# Side-chain replacements in a minibinder against a 6-phosphogluconate dehydrogenase C-terminal domain-containing protein

The starting design is a helical minibinder of 84 residues, set against a stretch of helix and loop on a 6-phosphogluconate dehydrogenase C-terminal domain-containing protein from Candidatus Curtissbacteria. All structures and binding changes described here are computed, and none has been confirmed by measurement.

Target sequence: MVHNGIEYGVMQSIGEGFGVLEKSPYNLDLVKVAKLYQQGTLNSGFMMQRTIEALEKDPKLSQIEGFIEASGEGQWTVEEAKKQNVPVEIIEASLNFRARSRTDKKVSSSFTARLVAALRNVFGGHPVRHIR

Starting design: SAAELARRFRSLSFVDAMVIAFAAPDLDEEETRILYRILFEHAARNRRNADLLGRYLRANPDTDDPLYQEFRREVARLRRRMRR

Predicted starting complex, target first:
């Protein structure tokens, strides 16, 4: 098995970071922020391009619920890491967040969870739940 | 005050200062001028900062804001000097 779970931590970090930016007193244009990050910052790359695409479609992510469906792949990574005594704190926390998104409306309504759901849709074609 | 505002903006990382300067829609002219000055000073001292700022400004040419356009020209001149 070569699935390493890095993508879970990357998506979670982007979701949380933009969740913080969304609450900024500067009323930031998050599409512009993502495009700025893509200009060769530490945050640039494939997933930031997907973030640009998701936010261009719905800048406030107001049309989707942050309900994040489970897949087995991340859980397998955590289980294998534990068998081999490899610490997996961020990956495991990211999976736990996704589990909470399915049962806790404070989580599923958060900008963080909505962005993670949107990234999974744009990146992997996973469906999103629409609000209304 | 202008001094307090400059101190607040100087505490930001270069990227965070760019985020406010270019993605905060409600900045007034004083805030904008202070941020542009700070960004310019950081770019002058660090090639990586200058390159990032230059790439951003080249990719985003399309505003009619004369303050922004003058800043773009100033950064372009700075970067030409730094290549030497």
């Amino acid at each position: 098995m070569v699935h390493n779970g890095i993508e879970y931590g990357v998506m979670q970090s982007i979701g949380e970071g933009f969740g913080v930016l969304e609450k900024s007193p500067y009323n930031l244009d998050l599409v512009k922020v993502a495009k700025l990050y893509q200009q060769g910052t530490l945050n640039s790359g494939f997933m930031m391009q997907r973030t640009i695409e998701a936010l261009e479609k719905d800048p406030k992510l107001s049309q989707i619920e942050g309900f994040i469906e489970a897949s087995g792949e991340g859980q397998w990574t955590v289980e294998e890491a534990k068998k081999q005594n490899v610490p997996v704190e961020i990956i495991e926390a990211s999976l736990n967040f996704r589990a909470r998104s399915r049962t806790d409306k404070k989580v599923s309504s958060s900008f963080t969870a909505r962005l993670v759901a949107a990234l999974r849709n744009v990146f992997g074609g996973h469906p999103v739940r629409h609000i209304r | 005050s202008a001094a307090e505002l400059a101190r607040r903006f100087r505490s930001l990382s270069f990227v965070d200062a760019m985020v406010i300067a270019f993605a905060a829609p409600d900045l007034d002219e004083e805030e904008t001028r202070i941020l542009y000055r700070i960004l310019f000073e950081h770019a002058a001292r660090n090639r990586r900062n200058a390159d990032l700022l230059g790439r951003y400004l080249r990719a985003n040419p399309d505003t009619d804001d004369p303050l922004y356009q003058e800043f773009r020209r100033e950064v372009a001149r700075l970067r030409r000097r730094m290549r030497r």

The binder's second helix supplies most of the interface. Its Val15 lies against target Tyr37 and Thr41, Met18 against Leu36, and Val19 among Leu28, Val33, Leu36 and Tyr37. Binder Ile20 and the loop residue Ala24 meet target Tyr26, while Ala23 forms a main-chain hydrogen bond with target Asp29. From the binder's fourth helix, Leu52 reaches target Gln39 and Thr41, Arg55 hydrogen-bonds to the Gln39 backbone, and Tyr56 rests on Leu36.

Each mutant is built on and compared with the working design, meaning the best design up to that point.

## 1. Tyrosine 56 to phenylalanine

The computed result for tyrosine 56 to phenylalanine is essentially unaltered binding. The ring, in the fourth helix, stays on target Leu36 and now also meets Gln39, which suggests that the hydroxyl contributes little. The working design keeps tyrosine.

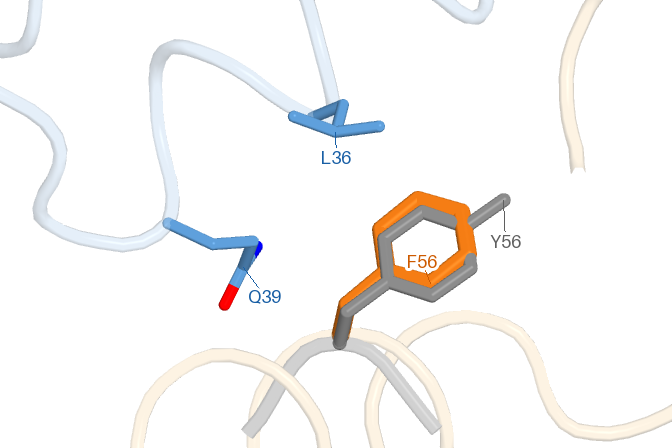
Tyrosine 56 to phenylalanine beside target Leu36 and Gln39, with the old side chain gray, the new one orange and target residues blue. These views use one predicted model apiece and draw its polar contacts as dashes; the text follows the consensus of the predictions, so the two can differ.

## 2. Phenylalanine 22 to aspartate

The binder is altered by changing phenylalanine 22 to aspartate, and its predicted grip loosens. In the second helix, Phe22 only grazes target Lys32 and Leu36. Aspartate settles against Lys32 without forming a salt bridge, and binder Phe9 and Ala23 gain contacts. These gains do not explain the loss; the ring may matter for supporting the binder's own fold. Phenylalanine stays.

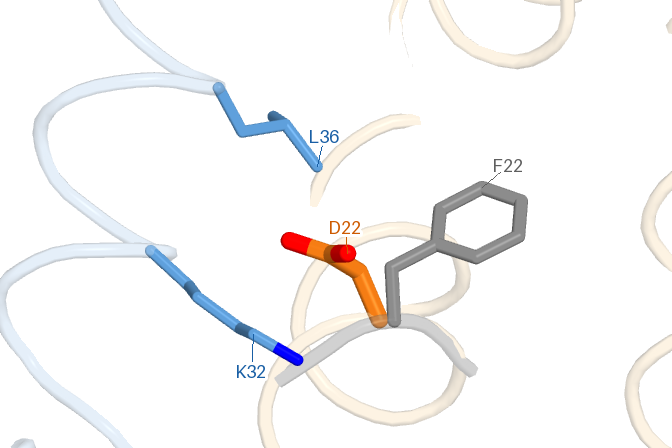
Phenylalanine 22 to aspartate, with target Lys32 and Leu36.

## 3. Valine 15 to leucine and proline 25 to tyrosine

Grafting valine 15 to leucine and proline 25 to tyrosine onto the working design leaves its modelled grip about the same. Leucine keeps valine's contacts with target Tyr37 and Thr41. In the loop after the second helix, Pro25 hardly reaches the target, whereas tyrosine lies along target Asn27, Leu28 and Asp29, hydrogen-bonding to Asp29 and, through its main chain, to Asn27. The richer interface brings no net predicted gain, and neither replacement is kept.

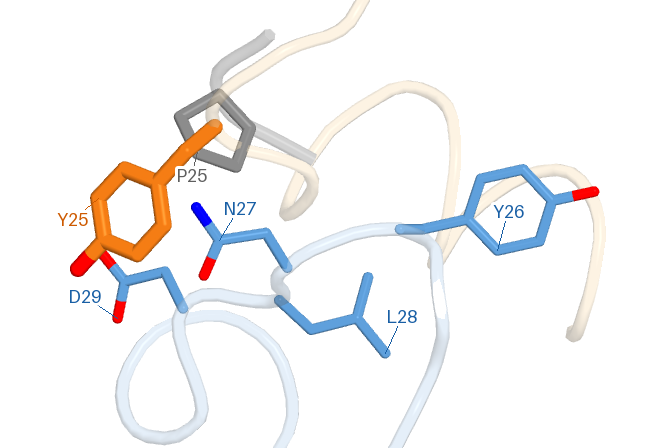
Proline 25 to tyrosine, with target Tyr26, Asn27, Leu28 and Asp29.

## 4. Alanine 24 to methionine

Changing alanine 24 to methionine probably leaves the binder holding the target less tightly, according to the prediction. Both side chains touch target Tyr26, and binder Arg55 and Tyr56 gain contact with target Gln39, so the contacts offer no explanation. A long side chain may be hard to accommodate in this loop. Alanine is retained.

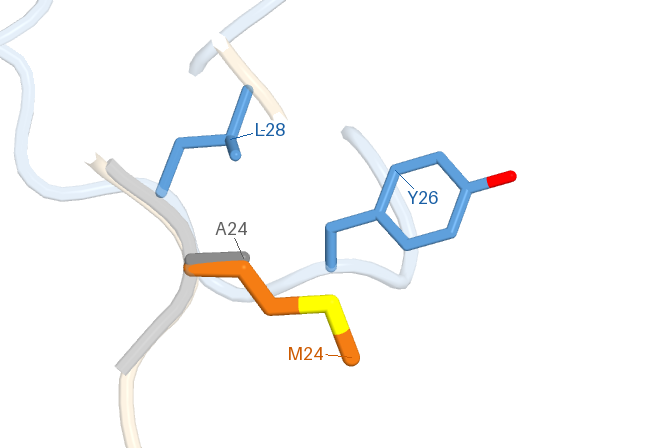
Alanine 24 to methionine, with target Tyr26 and Leu28.

## 5. Proline 25 to arginine

Proline 25 to arginine is predicted to help binding. Where proline only brushes target Tyr26 and Asn27, arginine lies against Asn27 and Asp29, forms a salt bridge with Asp29 and hydrogen-bonds to the Leu28 backbone. Its main chain bonds to that of Asn27, and neighboring binder Asp26 gains a hydrogen bond to the same residue.

Leaving proline frees a backbone amide, but the tyrosine of mutant 3 does that too. The likelier advantage is a long, positive side chain beside an acidic target residue. This mutant becomes the working design.

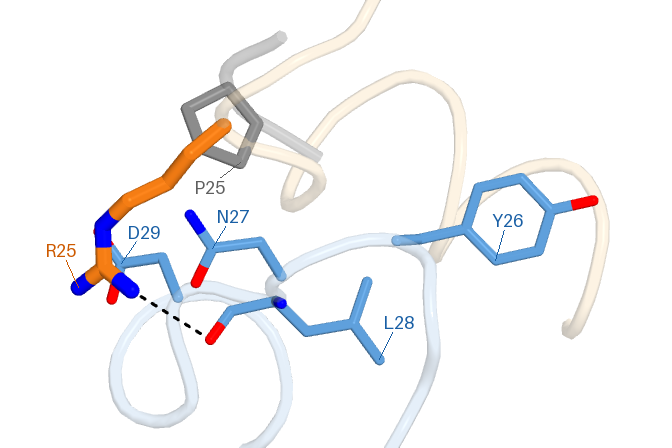
Proline 25 to arginine, with target Tyr26, Asn27, Leu28 and Asp29.

## 6. Alanine 23 to aspartate

For alanine 23 to aspartate, the calculation gives much weaker binding. The main-chain bond to target Asp29 survives, and the new side chain presses against target Lys32 and Val33. Farther off, binder Leu52 and Arg55 lose their hold on Gln39. A carboxylate close to acidic Asp29 and nonpolar Val33 is plausibly costly and may shift the binder. The replacement is discarded.

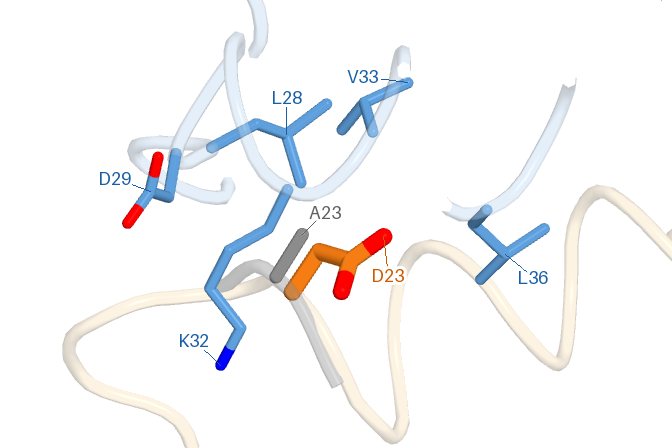
Alanine 23 to aspartate, with target Leu28, Asp29, Lys32, Val33 and Leu36.

## 7. Valine 19 to arginine and arginine 25 to tyrosine

The binder receives valine 19 to arginine together with arginine 25 to tyrosine, and its computed grip loosens greatly. Arg19 keeps target Leu28 and Val33, reaches Leu21 and hydrogen-bonds to Tyr37, but leaves Leu36. Tyr25 trades the salt bridge with target Asp29 for a hydrogen bond. Binder Val15 loses Thr41, and Ala24 loses Tyr26.

Placing a charge among hydrophobic residues and removing one beside Asp29 could both hurt, and the mutant cannot separate them. Neither is carried forward.

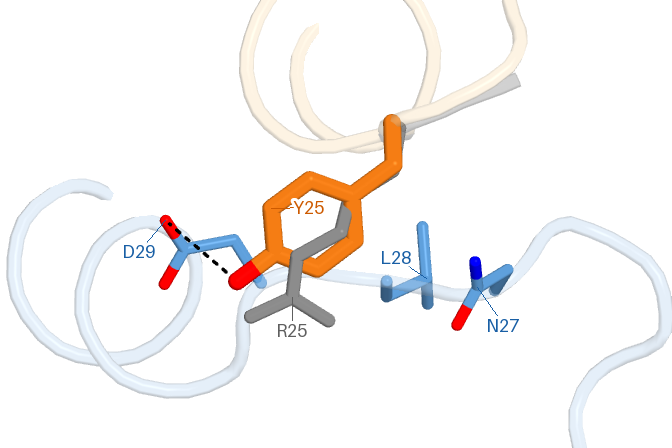
Arginine 25 to tyrosine, with target Asn27, Leu28 and Asp29.

## 8. Serine 11 to alanine

Introducing serine 11 to alanine leaves the predicted grip effectively unchanged. Neither side chain makes lasting contact with the target from this position in the first helix. Serine remains.

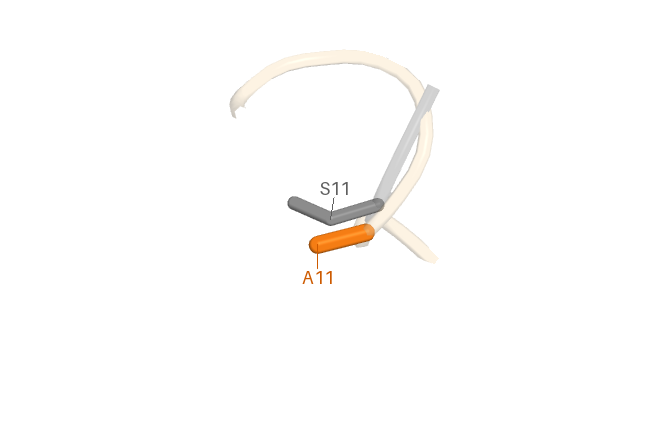
Serine 11 to alanine, with no target residue near enough to draw.

## 9. Aspartate 62 to glutamate

With aspartate 62 changed to glutamate, the binder is expected to hold about as tightly as before. The replacement preserves the charge at a loop position that does not engage the target, and it is not adopted.

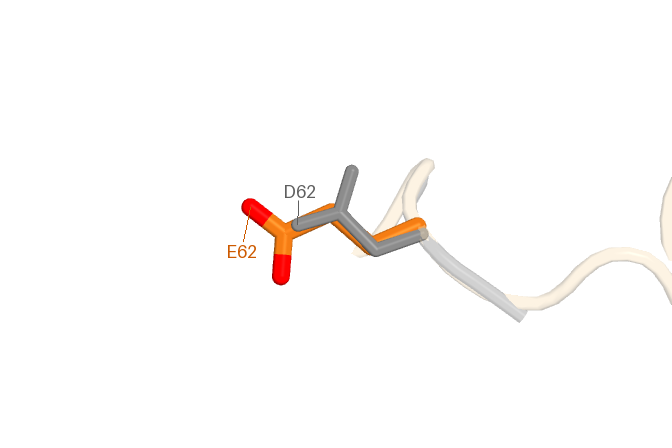
Aspartate 62 to glutamate, with no target residue within drawing range.

## 10. Isoleucine 20 to valine

Isoleucine 20 to valine seems, in the model, not to matter for binding. The shorter branched side chain still reaches target Tyr26 from the second helix, so isoleucine's extra carbon appears dispensable. The working design is unchanged.

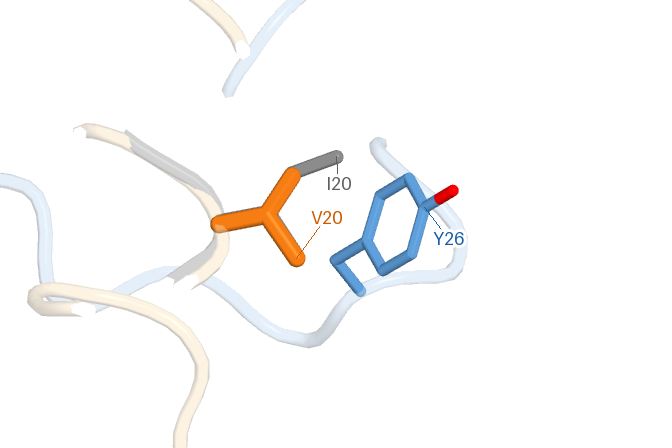
Isoleucine 20 to valine, with target Tyr26.

## 11. Valine 15 to threonine

The prediction for valine 15 to threonine is roughly unaltered binding. Threonine, similar in shape but more polar, keeps target Tyr37 and loses Thr41, while binder Leu52 and Arg55 let go of Gln39. This end of the site apparently tolerates some loosening. Valine stays.

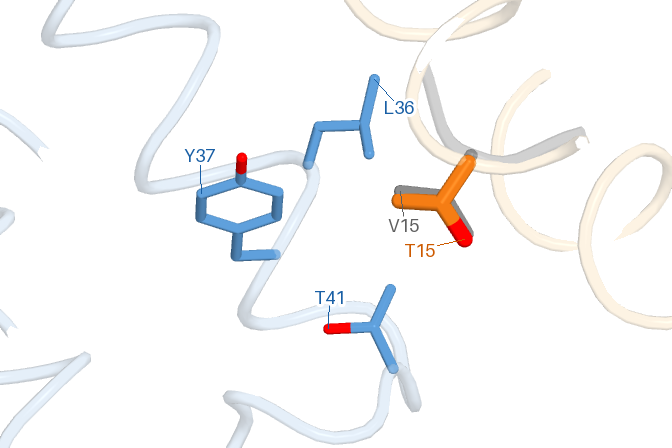
Valine 15 to threonine, with target Leu36, Tyr37 and Thr41.

## 12. Valine 19 to methionine and arginine 25 to lysine

The binder is altered by valine 19 to methionine and arginine 25 to lysine, and its modelled grip stays much as it was. Methionine keeps target Leu28 and Val33, exchanging Leu36 and Tyr37 for Leu21. Lysine stays against target Asn27 and Asp29, though without the salt bridge or the bond to Leu28.

Unlike mutant 7, this pair keeps position 19 nonpolar and position 25 positive. Chemical class may therefore matter more than exact contacts, although opposing effects could be cancelling. Neither replacement is kept.

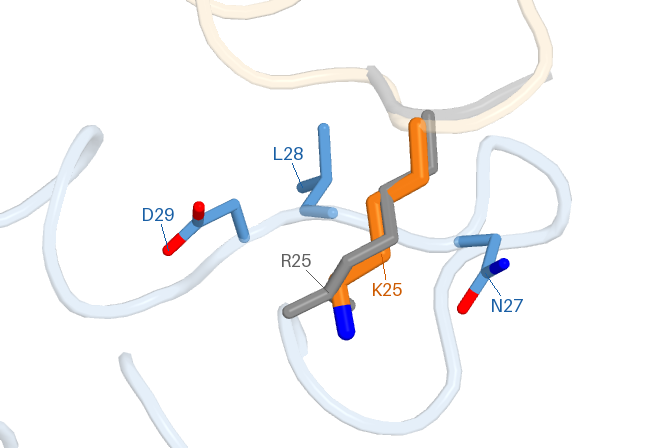
Arginine 25 to lysine, with target Asn27, Leu28 and Asp29.

## 13. Phenylalanine 22 to isoleucine and arginine 55 to isoleucine

Grafting phenylalanine 22 to isoleucine and arginine 55 to isoleucine onto the working design loosens its predicted grip. Ile22 meets target Lys32, as aspartate does in mutant 2. Ile55 cannot supply arginine's hydrogen bond to the target Gln39 backbone and scarcely reaches that residue. Mutant 11 loses the same bond without evident cost, which casts suspicion on the loss of Phe22, but neither replacement is isolated. Both are dropped.

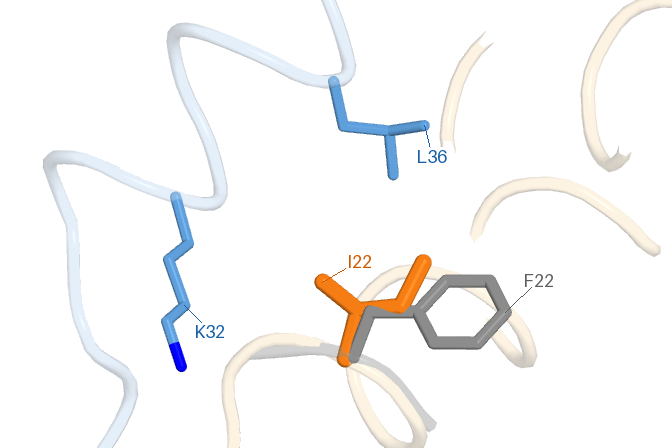
Phenylalanine 22 to isoleucine, with target Lys32 and Leu36.

## 14. Arginine 25 to phenylalanine

Arginine 25 to phenylalanine is expected to leave the binder attached less tightly. The ring covers target Asn27, Leu28 and Asp29, and the main-chain bond to Asn27 persists, but the salt bridge and the hydrogen bond to Leu28 disappear. Nonpolar bulk seems a poor substitute for positive charge here. Arginine is retained.

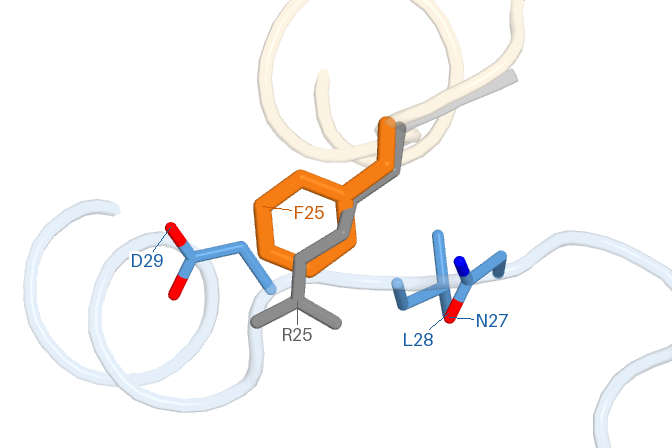
Arginine 25 to phenylalanine, with target Asn27, Leu28 and Asp29.

## 15. Arginine 25 to serine

Arginine 25 to serine appears in the calculation to hurt binding. Serine keeps the main-chain bond and adds a hydrogen bond to the target Asn27 backbone, but no longer reaches Asp29. Binder Val15, Val19 and Asp26 also shed contacts. Polarity without length or charge seems insufficient, and arginine again stays.

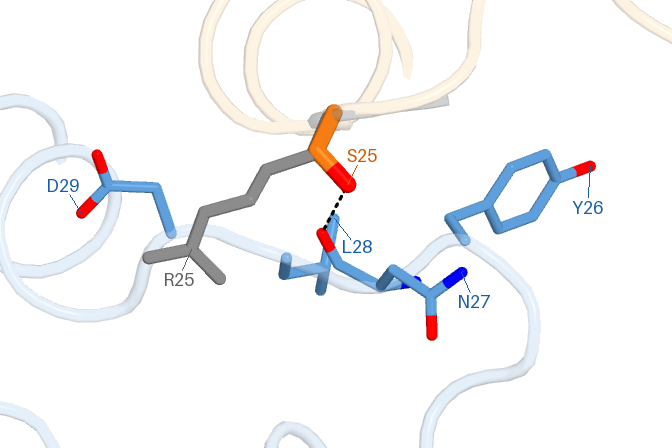
Arginine 25 to serine, with target Tyr26, Asn27, Leu28 and Asp29.

## 16. Isoleucine 20 to valine and asparagine 60 to valine

The computed result for isoleucine 20 to valine with asparagine 60 to valine is tighter binding. Val20 keeps the contact with target Tyr26. In the loop after the fourth helix, Asn60 has no persistent partner on the target, whereas Val60 rests against Lys35, plausibly on the nonpolar part of its side chain. Binder Arg55 settles against Gln39, and Arg25 loses its bond to Leu28.

Because Val20 alone is neutral in mutant 10, Val60 is the likely source of the gain, though a joint effect remains possible. Both replacements enter the working design.

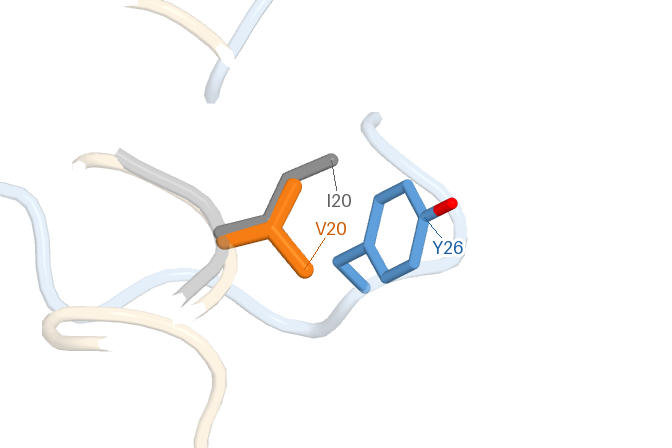
Isoleucine 20 to valine, with target Tyr26.

## 17. Valine 15 to alanine and alanine 23 to serine

The binder takes valine 15 to alanine and alanine 23 to serine, and its predicted grip loosens. Ala15 falls short of target Tyr37. Ser23 keeps the main-chain bond to target Asp29 but no longer nestles against it. Binder Arg25 loses a main-chain bond to target Tyr26, and Arg55 loses its packing against Gln39. Either lost bulk at 15 or added polarity at 23 could be responsible, and neither is kept.

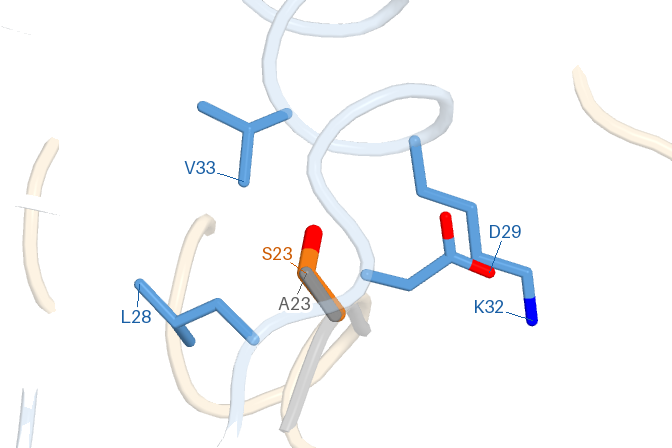
Alanine 23 to serine, with target Leu28, Asp29, Lys32 and Val33.

## 18. Aspartate 62 to glutamate

Grafting aspartate 62 to glutamate onto the present working design leaves its computed grip about the same, as in mutant 9. The position still does not engage the target. Binder Arg25 regains its hydrogen bond to the target Leu28 backbone without evident benefit, and aspartate remains.

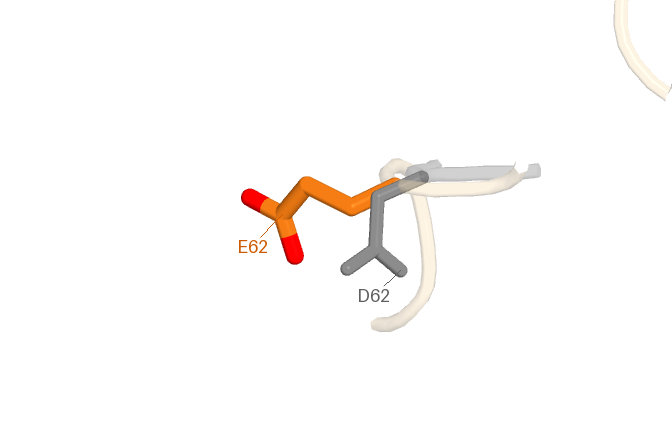
Aspartate 62 to glutamate, with no target residue close enough to show.

## The resulting design

The best design is mutant 16, which carries isoleucine 20 to valine, proline 25 to arginine and asparagine 60 to valine. Its interface is modelled with confidence, and it is predicted to bind more tightly than the starting design.

Final design: SAAELARRFRSLSFVDAMVVAFAARDLDEEETRILYRILFEHAARNRRNADLLGRYLRAVPDTDDPLYQEFRREVARLRRRMRR

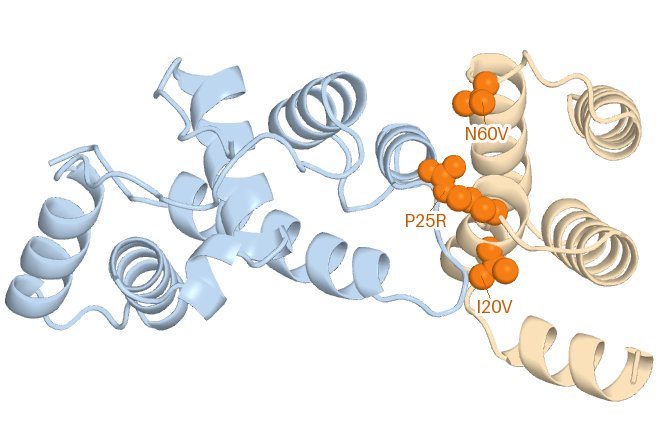
The final complex, with the target pale blue, the binder pale orange and the side chains that differ from the start as orange spheres.

## What the target asks of a binder

The predictions favor a nonpolar second helix facing target Tyr26, Leu28, Val33, Leu36 and Tyr37, with binder Met18 on Leu36. Position 19 is best kept hydrophobic, position 20 accepts valine or isoleucine, and position 15 appears to need roughly valine's bulk, with threonine tolerated. Alanine is preferred at 23 and 24, and phenylalanine at 22 despite its marginal contact.

Along target Tyr26 to Asp29, they favor main-chain hydrogen bonds and a long, positive side chain at binder position 25. Arginine is best supported and lysine may serve. A fixed salt bridge seems unnecessary, since the final model does not show one. On the other flank, binder Leu52, Arg55 and an aromatic ring at 56 cover target Leu36, Gln39 and Thr41, and valine at 60 appears to extend the interface usefully to Lys35.

The predictions argue most strongly against aspartate at 23. They also disfavor aspartate at 22, methionine at 24 and phenylalanine or serine at 25, while arginine at 19 is suspect, though tested only in a pair. Conservative replacements away from the interface, at 11 and 62, offer no predicted gain.